How does a protein grip a surface that mixes acidic side chains, aromatic rings and a glycine-rich loop? Carboxylates give up their water at a cost, rings favor cover, and glycine offers only backbone. Such is this site on a DUF7683 domain-containing protein from Vibrio, and the binder is a nanobody. None of these nanobodies has been made or assayed, so structures and binding effects alike are predictions.

Target sequence: MKIVIEKFDKQTELLVSELAIEQEHLDGIAQVLGLKEDDIQFLTSGAGGFDISDAQALDIEKLIDKYFYDPEYDYQLGTAD

Starting nanobody: QVQLQESGGGLVQAGGSLRLSCTYSGQTSSIDVFGWFRQAPGKERETVATIRVKYGRPQYADAVKGRFTISRDNAKDTVYLEMNSLKPEDTAVYYCASAEKFGGPSGFDNWGQGTQVTVSS

Modelled complex:
């Protein structure tokens, strides 16, 4: 199971791509999203996830030092196999 | 206000199947996600499955993958949990919940009363 940033097309609502998140960044991303311990267990259960707002996406870019944000798409923190 | 009501629980032998239903009503147009949760005696409530209204994506806890299926029937205002290959460890009170935004358990603001599922060996 990998933690990923999921990218969704706003019009079709289909998943376009996944950006894998390295373990070292997970705590920082949790802080940006305001996730508590129960929220982390929700995510890692495989059944959970969290919407990422535009502002949160920009904060995550700074944290991981990688540009991925495009305002034409919606983003979620989720899991992949 | 959103009202959720579960039904379909009961006693079943290990290896058996049950289908739970959750009927929703009230101001439901703002619901973004439905979830099934469960709580066994003396244990913390845990996530079983979620389904997003907008993105149509069912997701499952690892413990139930391949055995349980969450689905939604918009015409009947109902969310289902089909449970197959049931094990005694699936014994719990099962709760349906909804949220306006996909987020952690604290974001699920509306909860049903629960329905008991008991799986005997």
């Amino acid at each position: 199971m990998k933690i990923v940033i999921e990218k969704f097309d706003k019009q079709t609502e289909l998943l376009v791509s996944e950006l894998a998140i390295e373990q070292e960044h997970l705590d920082g991303i949790a802080q940006v999203l305001g996730l508590k311990e129960d929220d982390i267990q929700f995510l890692t259960s495989g059944a959970g996830g969290f919407d990422i707002s535009d502002a949160q996406a920009l904060d995550i870019e700074k944290l991981i030092d990688k540009y991925f944000y495009d305002p034409e798409y919606d983003y979620q923190l989720g899991t992949a196999d | 206000q959103v009202q959720l009501q579960e039904s379909g629980g009961g006693l079943v032998q290990a290896g058996g199947s049950l289908r739970l239903s959750c009927t929703y009503s009230g101001q439901t147009s703002s619901i973004d996600v439905f979830g099934w949760f469960r709580q066994a005696p003396g244990k913390e409530r845990e996530t079983v499955a979620t389904i997003r209204v907008k993105y149509g994506r069912p997701q499952y806890a690892d413990a139930v993958k391949g055995r349980f299926t969450i689905s939604r029937d918009n015409a009947k205002d109902t969310v289902y949990l089909e449970m197959n290959s049931l094990k005694p460890e699936d014994t719990a009170v099962y709760y349906c919940a909804s949220a306006e935004k996909f987020g952690g358990p604290s974001g699920f603001d509306n909860w049903g009363q629960g329905t008991q599922v008991t799986v005997s060996s």

Numbering runs sequentially along each chain, without an antibody scheme. Each step swaps nanobody residues in the template, the best design so far. The starting template has no reliable pose, so its contacts are unknown.

## Step 1: Positions 52 and 59

What happens when CDR2 changes arginine 52 to tyrosine and glutamine 59 to isoleucine?

The modelled interaction gets weaker. A charge and an amide give way to more hydrophobic groups, but the pose stays unresolved, leaving no contacts to explain the result.

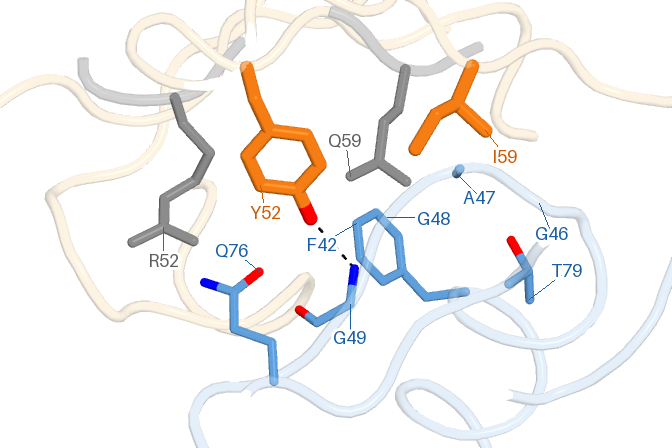
Arginine 52 to tyrosine and glutamine 59 to isoleucine, with old side chains gray, new ones orange and target residues, including Phe42, Ala47 and Gln76, blue. Throughout, dashed lines are the polar contacts of just the one model drawn; some don't hold up in repeat predictions, and the text doesn't count them.

## Step 2: Moving a hydroxyl

How does the nanobody fare with tyrosine 55 to phenylalanine and arginine 57 to valine in CDR2, plus serine 106 to tyrosine in CDR3?

It comes out behind in the prediction, still without a dependable pose. Losing a positive charge may be unhelpful against an acidic surface.

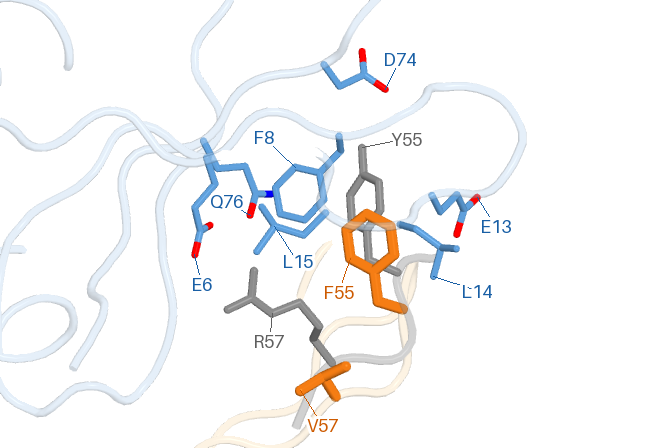
Tyrosine 55 to phenylalanine and arginine 57 to valine, with target Glu6, Phe8, Glu13 and Asp74.

## Step 3: Positions 55, 58 and 102

What comes of tyrosine 55 to arginine and proline 58 to alanine in CDR2, with phenylalanine 102 to tyrosine in CDR3?

The combination is computed to be unfavorable. No clear binding mode emerges, and the blame cannot be divided among the swaps.

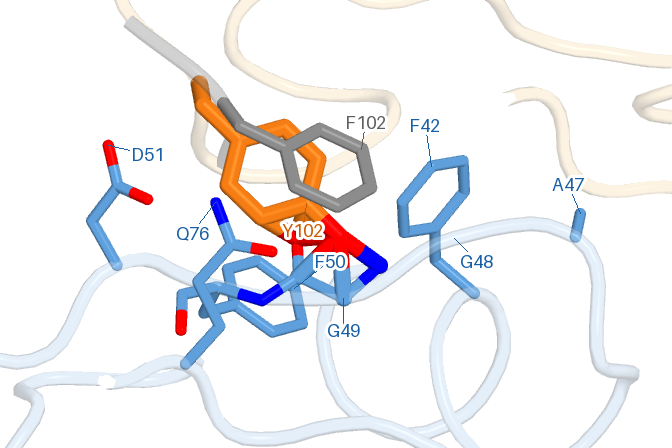
Phenylalanine 102 to tyrosine, with target Phe42, Gly49, Phe50 and Asp51.

## Step 4: Aliphatic side chains

Do threonine 50 to valine and tyrosine 55 to leucine in CDR2, with phenylalanine 108 to leucine in CDR3, suit the site?

This variant is less likely to bind, by the model. It gives up two rings and two hydroxyls, though its uncertain placement hides which loss matters.

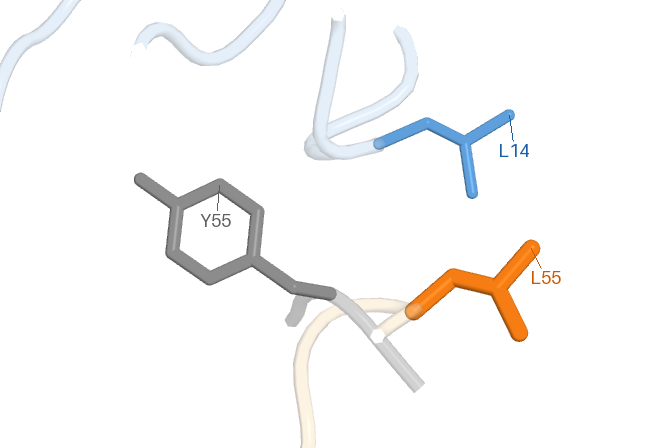
Tyrosine 55 to leucine near target Leu14, with the old binder overlaid on the new pose.

## Step 5: Positions 59, 104 and 105

What follows from glutamine 59 to leucine in CDR2, with glycine 104 to tyrosine and proline 105 to arginine in CDR3?

The modelled interaction weakens, and the pose remains undefined. Glycine and proline have unusual backbone preferences, so replacing both may reshape the loop.

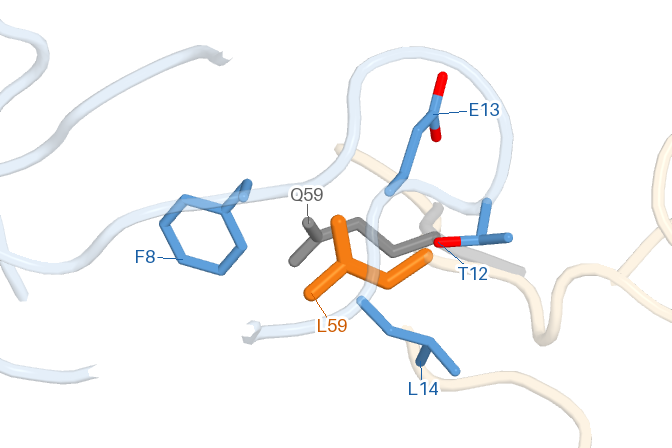
Glutamine 59 to leucine near target Phe8, Glu13 and Leu14, with the old binder overlaid on the new pose.

## Step 6: Three loops

What if CDR1 changes aspartate 32 to proline, CDR2 tyrosine 55 to lysine, and CDR3 phenylalanine 108 to histidine?

The prediction puts this design behind, with no trustworthy pose. A more positive net charge is apparently not enough for this acidic target.

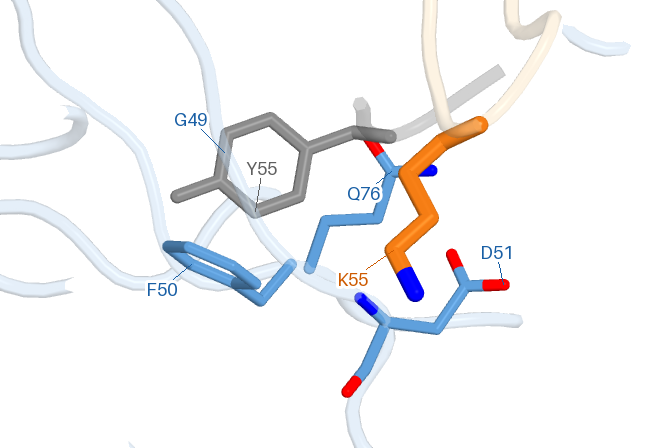
Tyrosine 55 to lysine near target Phe50, Asp51 and Gln76, with the old binder overlaid on the new pose.

## Step 7: Two arginines and a ring

How do arginine 52 to glycine and arginine 57 to glutamate in CDR2 fare alongside phenylalanine 108 to tryptophan in CDR3?

Together they are computed to be unfavorable. Charge repulsion is a plausible cause, but there is no firm pose to confirm it.

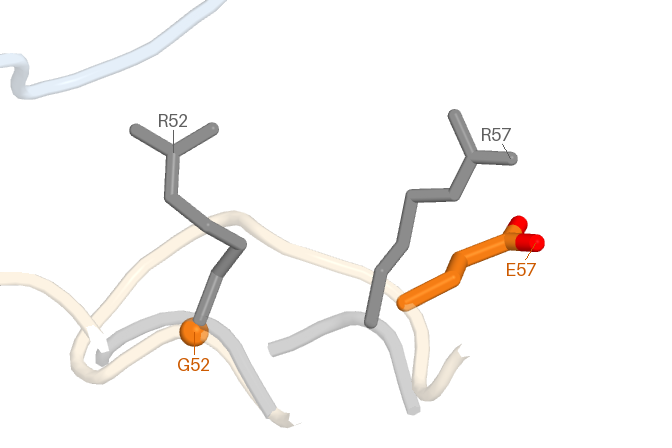
Arginine 57 to glutamate and arginine 52 to glycine, with the old binder overlaid on the new pose and no target residue in range.

## Step 8: A lysine and two glycines

What is the effect of lysine 54 to histidine and glycine 56 to aspartate in CDR2, with glycine 103 to serine in CDR3?

The modelled interaction gets stronger, and this variant becomes the template. A defined pose appears, with His54 resting against the target's Glu13. Ser103 grazes the target's Gly49 and Phe50, while Asp56 has no lasting contact. Replacing two glycines may steady the loops, but no single swap can take the credit.

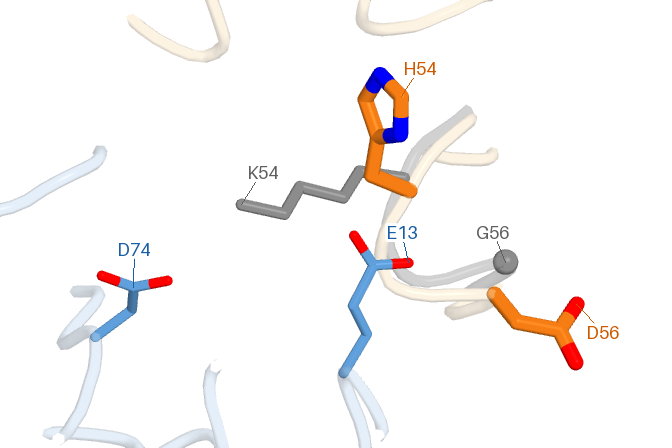
Lysine 54 to histidine and glycine 56 to aspartate, with target Glu13 and Asp74.

## Step 9: Positions 55 and 102

Tyr55 lies against the target's Phe8 and Glu13 and hydrogen-bonds to Asp74. Phe102 sits on the target's Phe42, Gly48 and Gly49 and forms a backbone-to-backbone hydrogen bond with Asp51. What do tyrosine 55 to lysine and phenylalanine 102 to glutamine do?

Binding becomes less likely, by the model, and the pose is no longer reliable. Flexible polar chains probably cannot replace the broad packing faces of the rings.

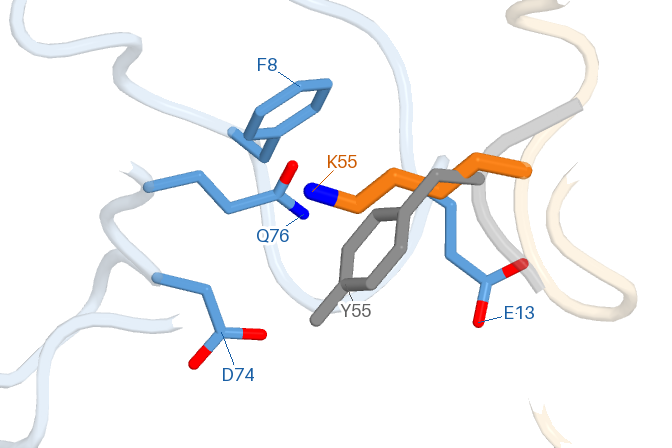
Tyrosine 55 to lysine, overlaid on the earlier pose, with target Phe8, Glu13 and Asp74.

## Step 10: Neighboring tyrosines

Phe102 meets the target's Phe42 and glycine-rich loop, while Ser103 just brushes Gly49 and Phe50. What about phenylalanine 102 to tyrosine with serine 103 to tyrosine?

The design falls far behind in the prediction and loses its defined pose. A large ring at 103 may crowd the target's loop, though the swaps are not tested separately.

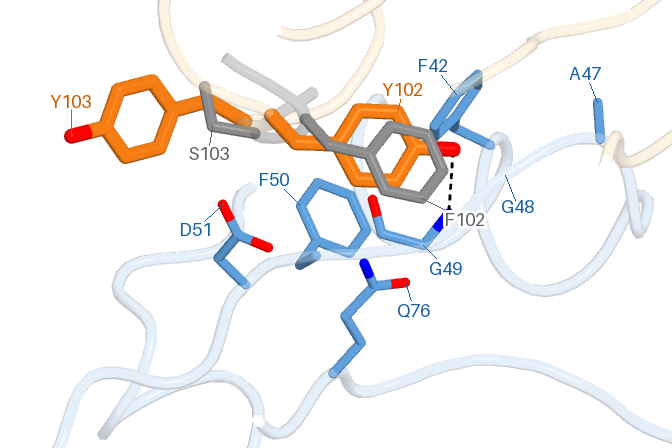
Phenylalanine 102 to tyrosine and serine 103 to tyrosine, with target Phe42, Gly49, Phe50 and Asp51.

## Step 11: Positions 52, 55 and 105

Arg52 forms a salt bridge with the target's Asp51, Tyr55 contacts Phe8, Glu13 and Asp74, and Pro105 nestles against Asp38, Asp39 and Phe42. How do arginine 52 to asparagine, tyrosine 55 to histidine and proline 105 to glycine fare?

They are computed to be strongly unfavorable, and no credible pose remains. Asparagine cannot form the salt bridge, histidine has less reach, and glycine has no ring to pack; any of these could contribute.

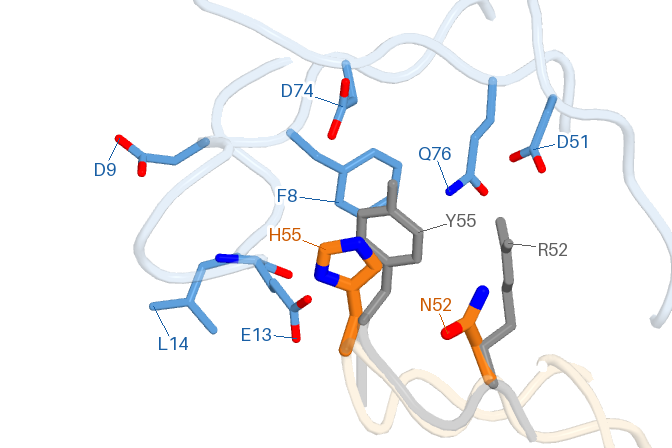
Tyrosine 55 to histidine and arginine 52 to asparagine, overlaid on the earlier pose, with target Phe8, Glu13, Asp51 and Asp74.

## Step 12: Positions 55, 104 and 105

Gly104 skims the target's Asp39, Phe42 and Phe50, while Tyr55 and Pro105 have the partners just described. What results from tyrosine 55 to lysine, glycine 104 to asparagine and proline 105 to leucine?

The modelled interaction gets much weaker, and the placement becomes uncertain. The swaps probably disturb two patches at once, around the target's Phe8 and its Phe42.

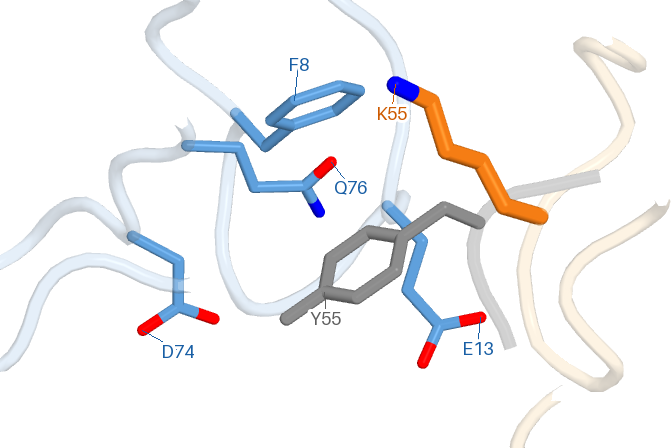
Tyrosine 55 to lysine, overlaid on the earlier pose, with target Phe8, Glu13, Asp74 and Gln76.

## Step 13: Positions 58, 107 and 109

Pro58 in CDR2 and Gly107 and Asp109 in CDR3 make no consistent contact with the target. What happens with proline 58 to alanine, glycine 107 to alanine and aspartate 109 to threonine?

The variant comes out far ahead in the prediction and becomes the template. The new residues make no lasting contact either, so contacts do not explain the gain. Better loop shape or reduced negative charge might. The swap at 58 also belongs to step 3, so a losing combination need not condemn each member.

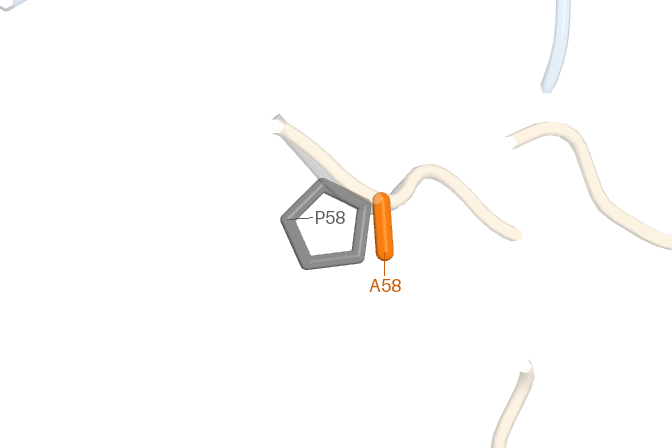
Proline 58 to alanine, with no target residue close enough to draw.

## Step 14: An amine and a hydroxyl

Gln59 leans on the target's Ala47, and Phe102 still contacts Phe42, Gly48, Gly49 and the Asp51 backbone. What do glutamine 59 to lysine and phenylalanine 102 to tyrosine bring?

This design is much more likely to bind, by the model, and is the new template. Lys59 keeps the Ala47 contact and adds a salt bridge to the target's Glu6 and a hydrogen bond to its Thr79 backbone. Tyr102 retains the backbone bond with Asp51, hydrogen-bonds to the Gly49 backbone, and now packs against Gly49, Phe50, Asp51 and Gln76. The nanobody's framework Thr47 also gains contact with the target's Ala47.

Both swaps seem to add polar bonds while preserving packing, but their shares are unknown. Tyr102 also appears in steps 3 and 10, so its companion swaps or the template probably matter.

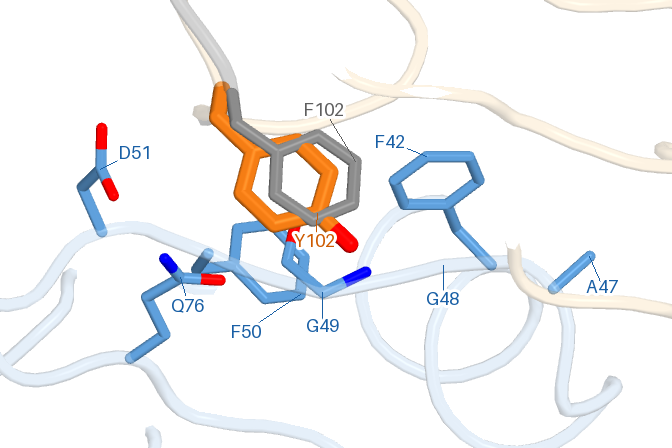
Phenylalanine 102 to tyrosine, with target Gly49, Phe50, Asp51 and Gln76.

## Step 15: Within CDR3

Gly104 lightly touches the target's Asp39, Phe42, Gly49 and Phe50. Pro105 rests on Asp38, Asp39 and Phe42, and Phe108 on Phe42. What of glycine 104 to leucine, proline 105 to threonine and phenylalanine 108 to tyrosine?

The set is computed to be highly unfavorable, leaving no dependable pose. All three positions border the target's Phe42, where added bulk or polarity may spoil a close fit.

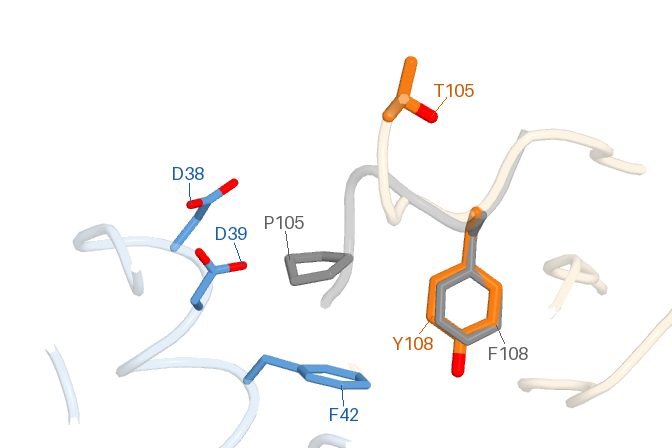
Phenylalanine 108 to tyrosine and proline 105 to threonine, overlaid on the earlier pose, with target Asp38, Asp39 and Phe42.

## Step 16: Shifting a proline

Arg52 pairs with the target's Asp51 and now hydrogen-bonds to Gln76, while Gly104 and Pro105 lie by Asp39 and Phe42. How do arginine 52 to asparagine, glycine 104 to proline and proline 105 to lysine perform?

The modelled interaction weakens sharply, and the pose is unresolved. Lysine might seem suited to the nearby aspartates, but any benefit is probably outweighed by the lost salt bridge or an altered loop.

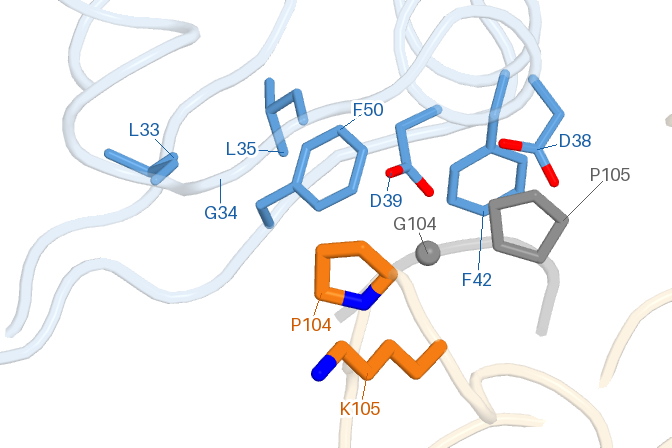
Proline 105 to lysine and glycine 104 to proline, overlaid on the earlier pose, with target Asp38, Asp39, Phe42 and Phe50.

## Step 17: Positions 54, 55 and 105

His54 packs against and hydrogen-bonds to the target's Glu13. Tyr55 covers Phe8, Glu13 and Asp74, bonding to Asp74 and, through its backbone, to Glu13. Pro105 sits on Asp38, Asp39 and Phe42. What follows from histidine 54 to arginine, tyrosine 55 to asparagine and proline 105 to phenylalanine?

The variant lands far behind in the prediction, and the pose shifts. Arg54 lies on the target's Phe8, Asn55 only grazes Glu6, Leu15 and Glu18, and Phe105 merely brushes Asp39 and Phe42. The nanobody's Thr50 loses the target's Phe42, and Arg52 loses its salt bridge. Its Asp32 escapes the like charge of the target's Asp51, apparently too little compensation.

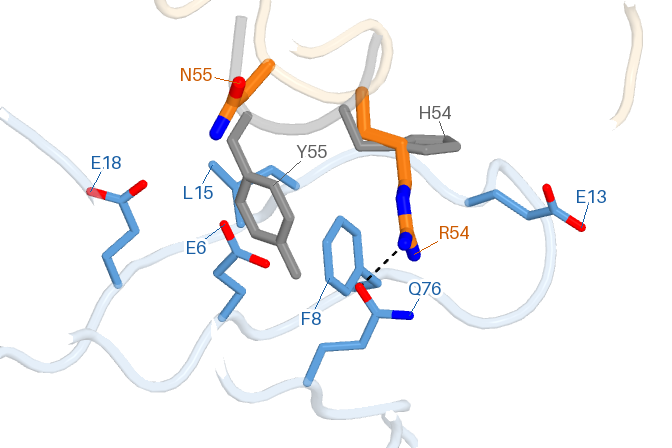
Tyrosine 55 to asparagine and histidine 54 to arginine, with the old binder overlaid on the new pose, near target Glu6, Phe8, Glu13 and Glu18.

## What the target wants

The best design combines the swaps of steps 8, 13 and 14. It has a confidently modelled interface and is far more likely to bind than the start, by the model.

Final nanobody: QVQLQESGGGLVQAGGSLRLSCTYSGQTSSIDVFGWFRQAPGKERETVATIRVHYDRAKYADAVKGRFTISRDNAKDTVYLEMNSLKPEDTAVYYCASAEKYSGPSAFTNWGQGTQVTVSS

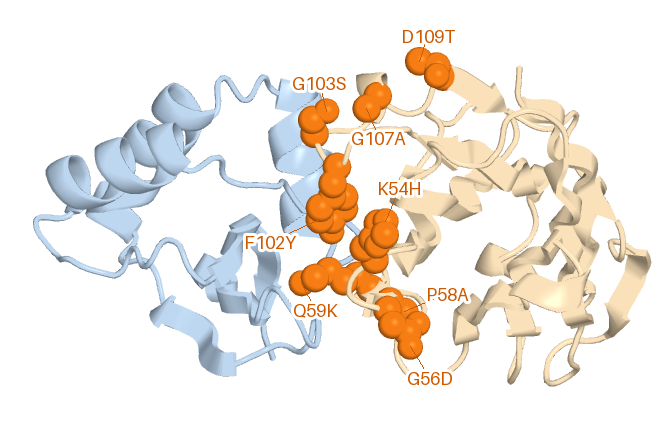
The final complex, with the target pale blue, the nanobody pale orange and side chains that differ from the start as orange spheres.

The predictions favor long, positive side chains facing the target's acids: Arg52 for Asp51, Arg57 for Glu6 and Glu18, and Lys59 for Glu6. They favor rings that both pack and hydrogen-bond: His54 at the target's Glu13, Tyr55 at Phe8 and Asp74, and Tyr102 along Gly49 to Asp51. The nanobody's Thr47, Thr50, Pro105 and Phe108 cover the target's Phe42, while its framework Tyr60 and Asp62 make backbone bonds to the target's Ala47 and Ser45, respectively.

The predictions argue against removing the arginines, replacing Tyr55 or Pro105, enlarging Gly104, or adding positive charge at the expense of packing. Because every step changes several residues, these preferences are inferences from combinations.